# Reshaping an antibody against a CBS domain-containing protein

An aspartate on a short helix, with a phenylalanine beside it, meets the antibody's CDR-H3 loop at this site. The target is a CBS domain-containing protein from Gammaproteobacteria, and the binder is an antibody Fv.

Target: MTRAGLKVRDYLTRSVITVTPETEITRAVSMLIGNDVSGLVVTDGADHVLGILTERDCIRTATQSGYFDELGGPVSDFMSAPAISVSPDDDLVEIAMRFVDSKYRRFPVVENGRLVGIICRRDVLRALLRSPWFAQPGL

Starting antibody: VH: EVQLQQSGPELVKPGASVKISCKTSGYSFTDYNMYWVKQSLGKSLEWIGGNDPYYGKITYKQFFKGKATLTVDKSSSTAYMELRSLTSEDSAVYYCARESFRPRRVMVFWGQGTSVTVSS VL: DIVMTQSQKFMSTSVGDRVSVTCKSSQNVYELLAWYQQKPGQSPKALIYSASRRFSGVPDHFTGSGSGTDFTLTISNVQSADLAEYFCQQYLGEVNTFGGGTKLEIK

Structure prediction before any mutation:
Amino acid sequence: MTRAGLKVRDYLTRSVITVTPETEITRAVSMLIGNDVSGLVVTDGADHVLGILTERDCIRTATQSGYFDELGGPVSDFMSAPAISVSPDDDLVEIAMRFVDSKYRRFPVVENGRLVGIICRRDVLRALLRSPWFAQPGL
Amino acid sequence: EVQLQQSGPELVKPGASVKISCKTSGYSFTDYNMYWVKQSLGKSLEWIGGNDPYYGKITYKQFFKGKATLTVDKSSSTAYMELRSLTSEDSAVYYCARESFRPRRVMVFWGQGTSVTVSS
Amino acid sequence: DIVMTQSQKFMSTSVGDRVSVTCKSSQNVYELLAWYQQKPGQSPKALIYSASRRFSGVPDHFTGSGSGTDFTLTISNVQSADLAEYFCQQYLGEVNTFGGGTKLEIK
């Protein structure tokens, strides 16, 4: 049993919820809630990652009511850019350490400049529970 | 009101280092990115890099990797840029700038600028 | 990095004229384009975001237009106070980049 077998590609979530820079912020909030996700990846029409819109971004936007037009505005006004992303070939244990050492809750997974998935803290925990390393008793 | 106060002018010798401070007030320091911009005399604005103090993310334009180091001190609401191995090409005015609320990444609050002169 | 090109370094005009400052990006930046004004001896001032939207307090004789790769800042009814250098900036990419600037000179 080797640690070298834990790669992001084997544990990522492939069905990523995405929006475009032009998507209205209120629709993006509806998508966060409706899909029960804490962040949306902002892409162009060719799956290039342009940024990320988090629940935090949306909450900050909502609490600053004196700064909005009545209609809210496009995602590109409020998104975080650039997005910090990871590779499918990255070591999952190293990704786990990045979650421990930072406030990030998720990373877009990018291969050849294109979005291929997302890795979140929950995906790491699922992988650790399935690992023989984690299941071995320390008696 | 938002204010960005930069440290004073620097006259330094080639090969030295300089550390420019940008003390902020009037807002929550970790809520906004801080950017740094170089302007040589009679030249364009050059984006150096940015610091997201909430996530601790630092981004550099490739040319400035190894030349500039961006840091922050959250307890004093102060951003710093250190320039190392100075040459005459580094003589410029350096600005710190905070992004707007809407949109993000566009710089609307600027420091007064710090003049750095590298002379033999 | 995305290269921003302002092909005219200098433009000369008269009070009351209409002038257009152009900016071209090396790739599609959608509408994520800002314009800045810098008067002599001052820090830059943001004028326009999202290619065409004015920041609060910016006079309405400044008009931004364009999308994708081709952008224009139009100054109608030029005033002596408009003596400045104008810069475009893209904010799509990982690294934000400025154009080379256009100095507006009033005759």

Every structure and outcome here is computed, with nothing measured in a lab. H: and L: mark the binder's heavy and light chains, each numbered sequentially, and unprefixed residues are the target's. Each step modifies the reference, the best design so far, and is compared with it.

## H:G56D/L:V95T

Suppose H:G56D/L:V95T were present. Would the antibody be a poorer binder? No, it is predicted to be a better one, and it becomes the reference.

Neither position, in CDR-H2 and CDR-L3 respectively, holds a steady target contact before or after. H:Tyr54 gains a backbone hydrogen bond to Lys103, so the benefit may be indirect, but neither replacement can be credited alone.

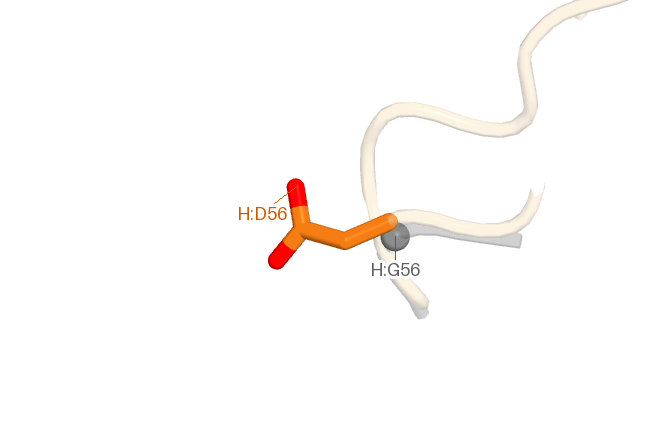
H:G56D is shown with the old side chain gray and the new one orange; target residues, blue elsewhere, are too distant to draw. Here and below, any dashes link polar atoms that lie close in one sampled model; a bond that most other predictions lack is treated as absent in the text.

## L:E31K

Is predicted binding preserved in the L:E31K variant? It is preserved and improved, so this replacement is carried forward too.

Neither side chain at this CDR-L1 position engages the target steadily, and L:Ser50 loses its hydrogen bond to Asp77, so contacts do not explain the gain. Perhaps a positive charge better suits a site containing Glu22, Asp44 and Asp77.

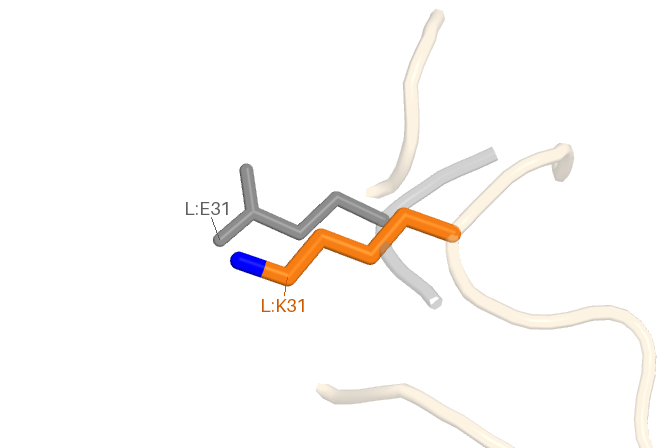
L:E31K is shown with no target residue close enough to draw.

## H:F101V/L:L32A

Would H:F101V/L:L32A set this binder back? No, predicted binding improves, and both replacements join the reference.

In CDR-H3, H:Phe101 lies against Arg60, Thr61, Gln64 and Phe78, whereas valine keeps only Gln64. L:Leu32 grazes Ser76 and Met79, and alanine just Ser76. H:Arg104 now rests on Arg60 and Phe78, and H:Lys57 hydrogen-bonds to the Pro82 backbone, although H:Arg102 loses its Asp77 salt bridge and H:Tyr54 its Lys103 hydrogen bond. Smaller side chains may let their neighbours settle, but the two effects cannot be separated.

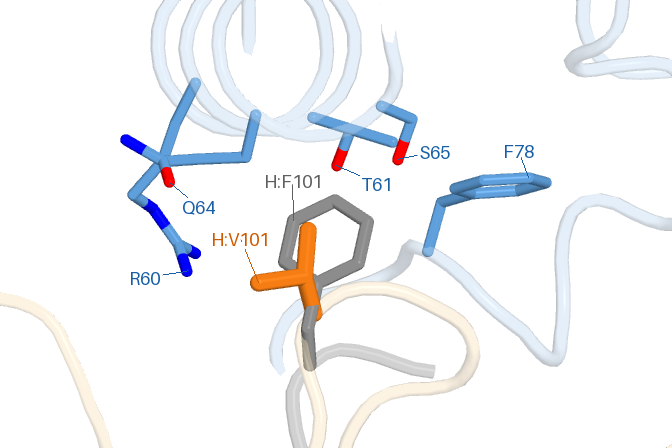
H:F101V is shown with Arg60, Thr61, Gln64, Ser65 and Phe78.

## H:Y54S

Up, down or flat: how does H:Y54S affect predicted binding? Down, by a lot, so the reference stands.

The H:Tyr54 ring in CDR-H2 lies against Arg56 and Lys103. Serine only brushes Lys103, and the salt bridge from H:Asp31 to Arg56 disappears too. An aromatic face probably supports these long, positive side chains in a way serine cannot.

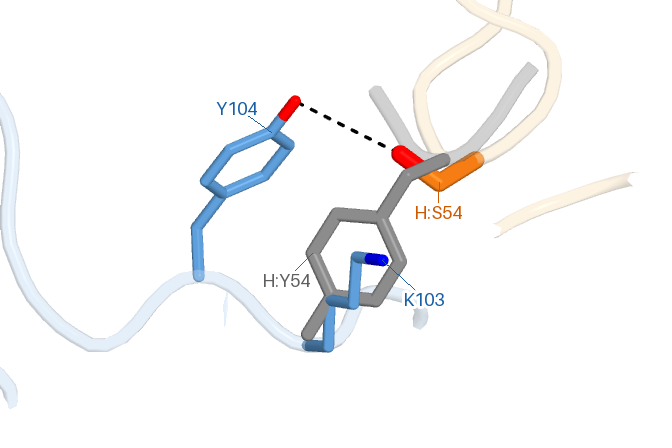
H:Y54S is shown with Lys103 and Tyr104, the old binder laid onto the new pose.

## L:E94D

If L:E94D went into the binder, would the complex be more or less stable? About equally stable, by prediction, and the reference keeps glutamate.

Both acids sit against Pro82 from CDR-L3, which suggests that this contact tolerates a shorter reach.

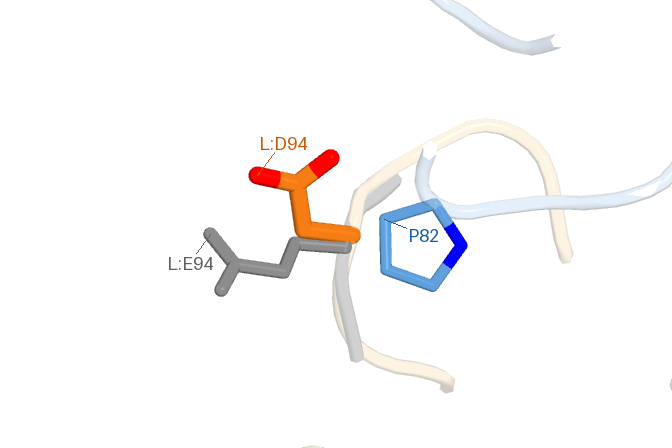
L:E94D is shown beside Pro82.

## H:Y55T/L:Y30W

Is H:Y55T/L:Y30W likely to strengthen binding? No, it is predicted to weaken it greatly, and the pair is dropped.

H:Tyr55 in CDR-H2 spans Lys103 and Tyr104, while threonine touches and hydrogen-bonds to Tyr104 alone. In CDR-L1, L:Trp30 keeps tyrosine's contacts with Pro21 and Glu22 and adds Asp44. H:Lys57 loses its Pro82 bond. Lost packing against Lys103 may matter, as may tryptophan's bulk.

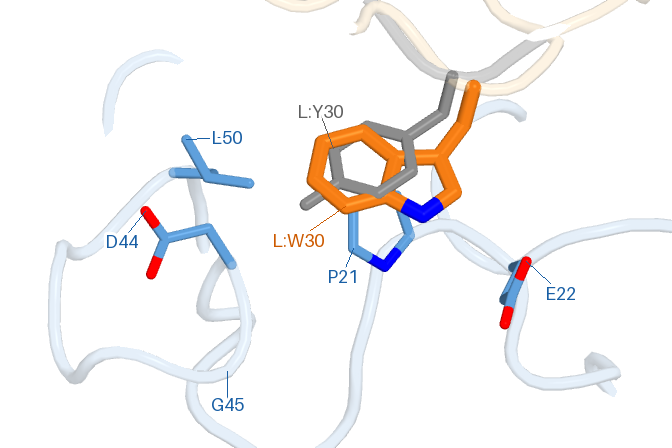
L:Y30W is shown with Pro21, Glu22, Asp44, Gly45 and Leu50.

## H:Y55N/L:S50R

Suppose the antibody carried H:Y55N/L:S50R. Would it be a poorer binder? Yes, a far poorer one in the prediction, so neither replacement stays.

H:Asn55 retains Tyr104 but gives up Lys103. In CDR-L2, L:Arg50 trades serine's hydrogen bond to Asp77 for a salt bridge and reaches Pro74. An attractive new charge pair thus guarantees nothing, though either replacement could cause the loss.

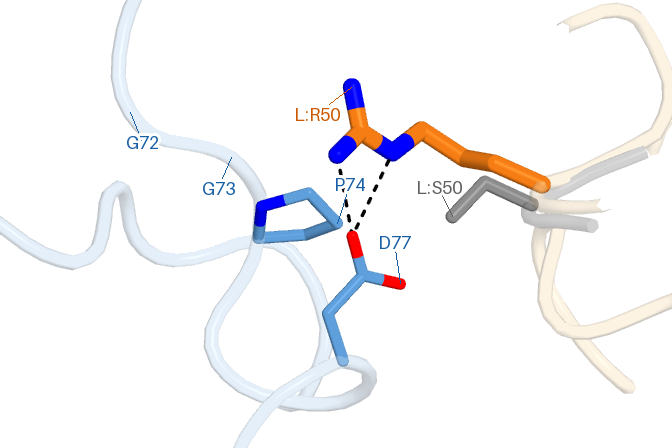
L:S50R is shown with Gly72, Gly73, Pro74 and Asp77.

## H:R102T

Does binding survive in the H:R102T variant? Yes, it is predicted to be essentially preserved, and the reference is unchanged.

H:Arg102 in CDR-H3 hydrogen-bonds to the backbones of Glu70, Leu71 and Gly72 and leans on Leu71 and Phe78. Threonine keeps only Phe78. Those hydrogen bonds may add little because water can satisfy the same groups.

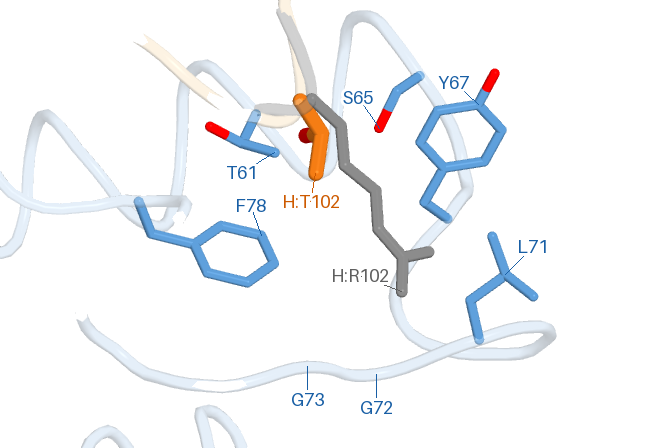
H:R102T is shown with target residues including Leu71, Gly72 and Phe78.

## H:T30H

Would H:T30H be a move backward? No, the prediction is more like standing still, and threonine stays.

H:Thr30 in CDR-H1 merely skims Arg56, and histidine finds no lasting partner. H:Val101 picks up Ser65 without evident benefit. The replaced residue seems peripheral.

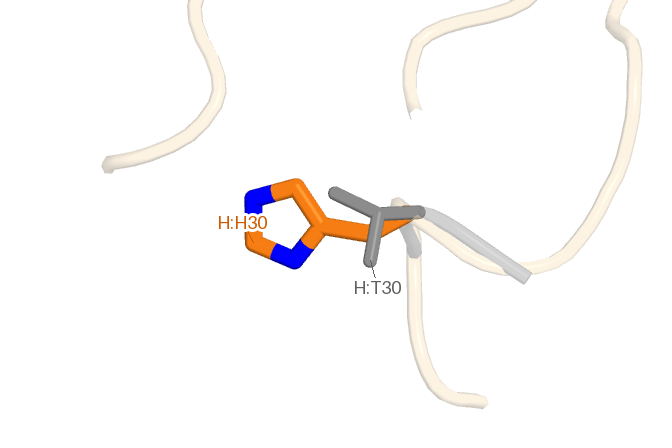
H:T30H is shown with no target residue in drawing range.

## H:Y55L/H:R105T

Does H:Y55L/H:R105T send predicted binding up or down, or leave it flat? Sharply down, so the pair is discarded.

H:Leu55 still meets Lys103 and Tyr104, but without an aromatic face. In CDR-H3, H:Arg105 rests on Ala81, which threonine hardly reaches. Either change could be costly, and a regained salt bridge from H:Arg102 to Asp77 does not compensate.

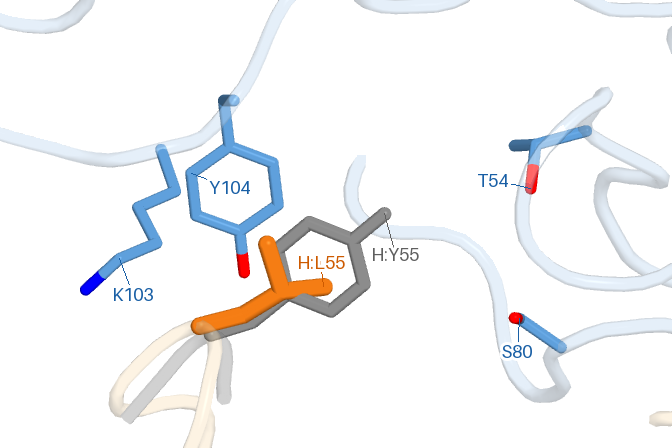
H:Y55L is shown with Thr54, Ser80, Lys103 and Tyr104.

## H:Y55L/L:Y30F

With H:Y55L/L:Y30F in the binder, would the complex be more or less stable? Less stable, as modelled, and the reference holds.

H:Leu55 keeps Lys103 and Tyr104, and L:Phe30 keeps Pro21 and Glu22, so these contacts do not explain the decline. It is milder than in the previous step, which shares H:Y55L, suggesting that H:R105T costs more than L:Y30F in that background.

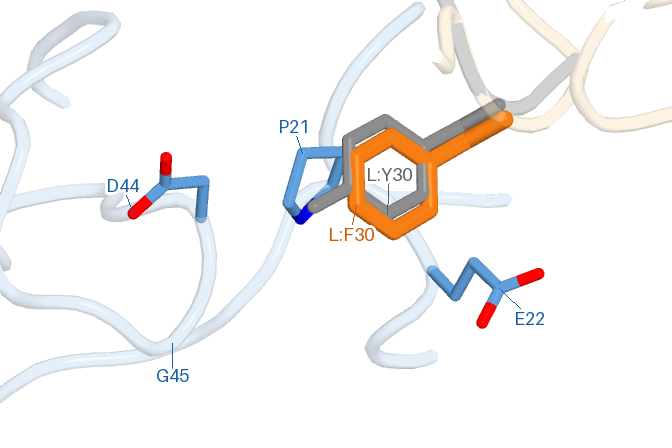
L:Y30F is shown with Pro21, Glu22, Asp44 and Gly45.

## L:Y30L/L:R53G

Is L:Y30L/L:R53G likely to tighten binding? No, weaker binding is expected, and neither replacement is kept.

L:Leu30 still lies against Pro21 and Glu22. Glycine removes the faint contact of L:Arg53, in CDR-L2, with Gly72 and Gly73, and L:Leu92 parts from Leu50. A lost ring, a lost charge or a looser loop could each be responsible.

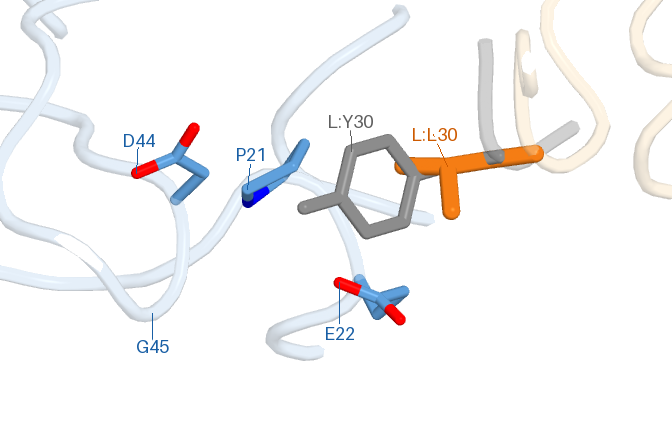
L:Y30L is shown with Pro21, Glu22, Asp44 and Gly45.

## H:R105Y/L:Y30M

Suppose H:R105Y/L:Y30M were introduced. Would the antibody bind more poorly? Yes, much more poorly by prediction, so the reference remains.

H:Tyr105 keeps Ala81, hydrogen-bonds to its backbone and adds Ser80, while L:Met30 leaves Pro21 and Glu22 for Leu50. The antibody shifts on the target, losing hydrogen bonds from H:Lys57 to Pro82 and from L:Tyr91 to Asp77. Local gains appear to come at the expense of the wider fit.

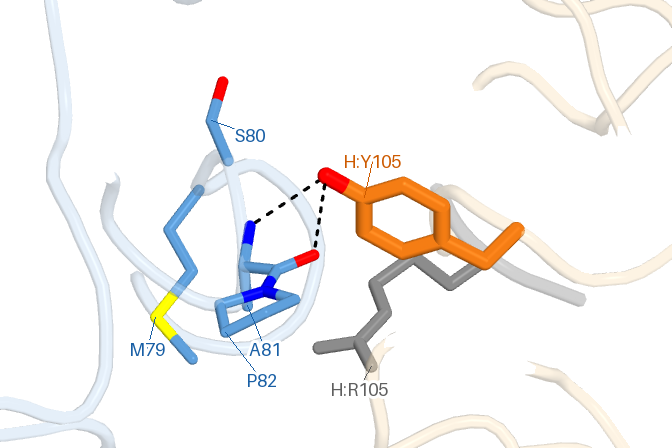
H:R105Y is shown with Met79, Ser80, Ala81 and Pro82.

## H:R105G/L:A32L

Is binding preserved with H:R105G/L:A32L? No, computed binding is greatly reduced, and the pair is set aside.

H:Gly105 loses Ala81, and the restored L:Leu32 brushes Met79 instead of Ser76. H:Arg104 loses its backbone hydrogen bond with Asp77 and its contact with Phe78. Glycine may loosen CDR-H3, though leucine could contribute to the loss.

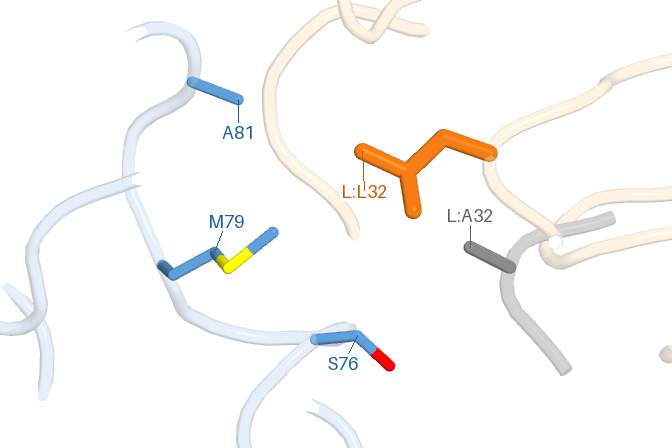
L:A32L is shown with Ser76, Met79 and Ala81.

## H:Y32R/L:Y91F

Would H:Y32R/L:Y91F lose ground? No, predicted binding stays about level, and the reference is retained.

H:Tyr32 in CDR-H1 only grazes Arg60 and Gln64, whereas arginine lies against the former and hydrogen-bonds to the latter. In CDR-L3, L:Phe91 lacks tyrosine's hydroxyl and loses the Asp77 hydrogen bond, while H:Arg102 gains a salt bridge there. These changes may cancel, or each may matter little.

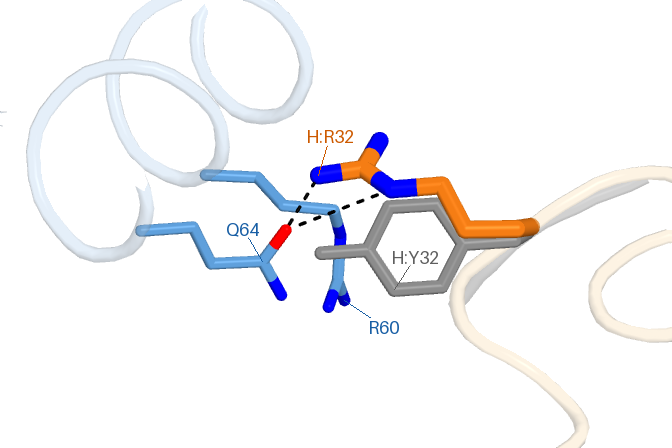
H:Y32R is shown with Arg60 and Gln64.

## H:V101P/L:A32L

Up, down or flat: where does H:V101P/L:A32L take predicted binding? Down, so neither replacement is adopted.

H:Pro101 only skims Gln64 and Asp77, where valine sits against Gln64, and L:Leu32 presses closer to Ser76 than alanine does. H:Lys57 and L:Tyr91 lose their hydrogen bonds to Pro82 and Asp77. Proline's rigidity or leucine's bulk may disturb the fit.

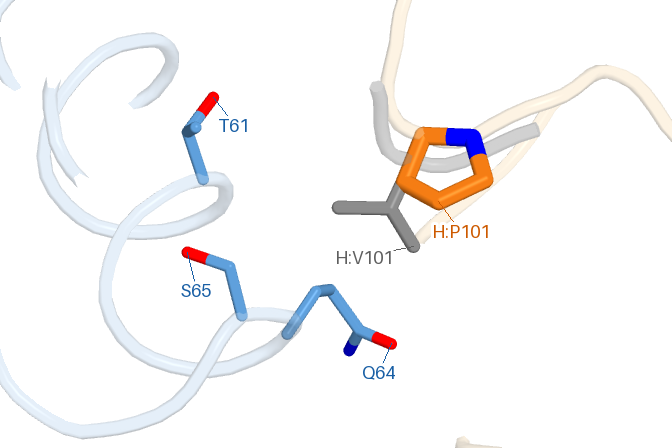
H:V101P is shown with Thr61, Gln64 and Ser65.

## What this target wants

The best design comes from the third step. It carries H:G56D/H:F101V/L:E31K/L:L32A/L:V95T and is predicted to bind far better than the start, with a confidently modelled interface.

Final antibody: VH: EVQLQQSGPELVKPGASVKISCKTSGYSFTDYNMYWVKQSLGKSLEWIGGNDPYYDKITYKQFFKGKATLTVDKSSSTAYMELRSLTSEDSAVYYCARESVRPRRVMVFWGQGTSVTVSS VL: DIVMTQSQKFMSTSVGDRVSVTCKSSQNVYKALAWYQQKPGQSPKALIYSASRRFSGVPDHFTGSGSGTDFTLTISNVQSADLAEYFCQQYLGETNTFGGGTKLEIK

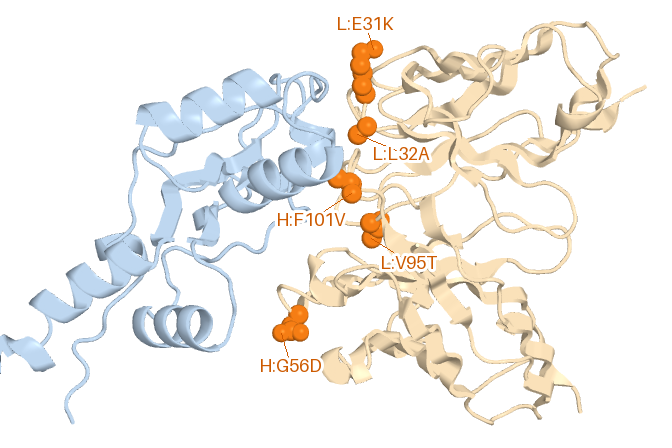
The final complex shows the target in pale blue, the binder in pale orange and the side chains that differ from the start as orange spheres.

In this model, Asp77 is held by H:Pro103, the H:Arg104 backbone, L:Ser50 and L:Tyr91. Salt bridges join H:Arg104 to Asp57 and H:Asp31 to Arg56, though no step replaces either binder residue.

The predictions most clearly favor aromatic H:Tyr54 against Arg56 and Lys103, and positive L:Lys31 over glutamate. From paired replacements only, they also favor the rings of H:Tyr55 on Lys103 and Tyr104 and of L:Tyr30 on Pro21 and Glu22, long H:Arg105 beside Ala81, compact H:Val101 with L:Ala32, and H:Asp56 with L:Thr95. H:Thr30, H:Arg102 and L:Glu94 each tolerate the alternative tried.

The predictions argue against shrinking the CDR-H2 tyrosines, replacing H:Arg105 or L:Tyr30, and trusting a new local contact when established ones are lost around it.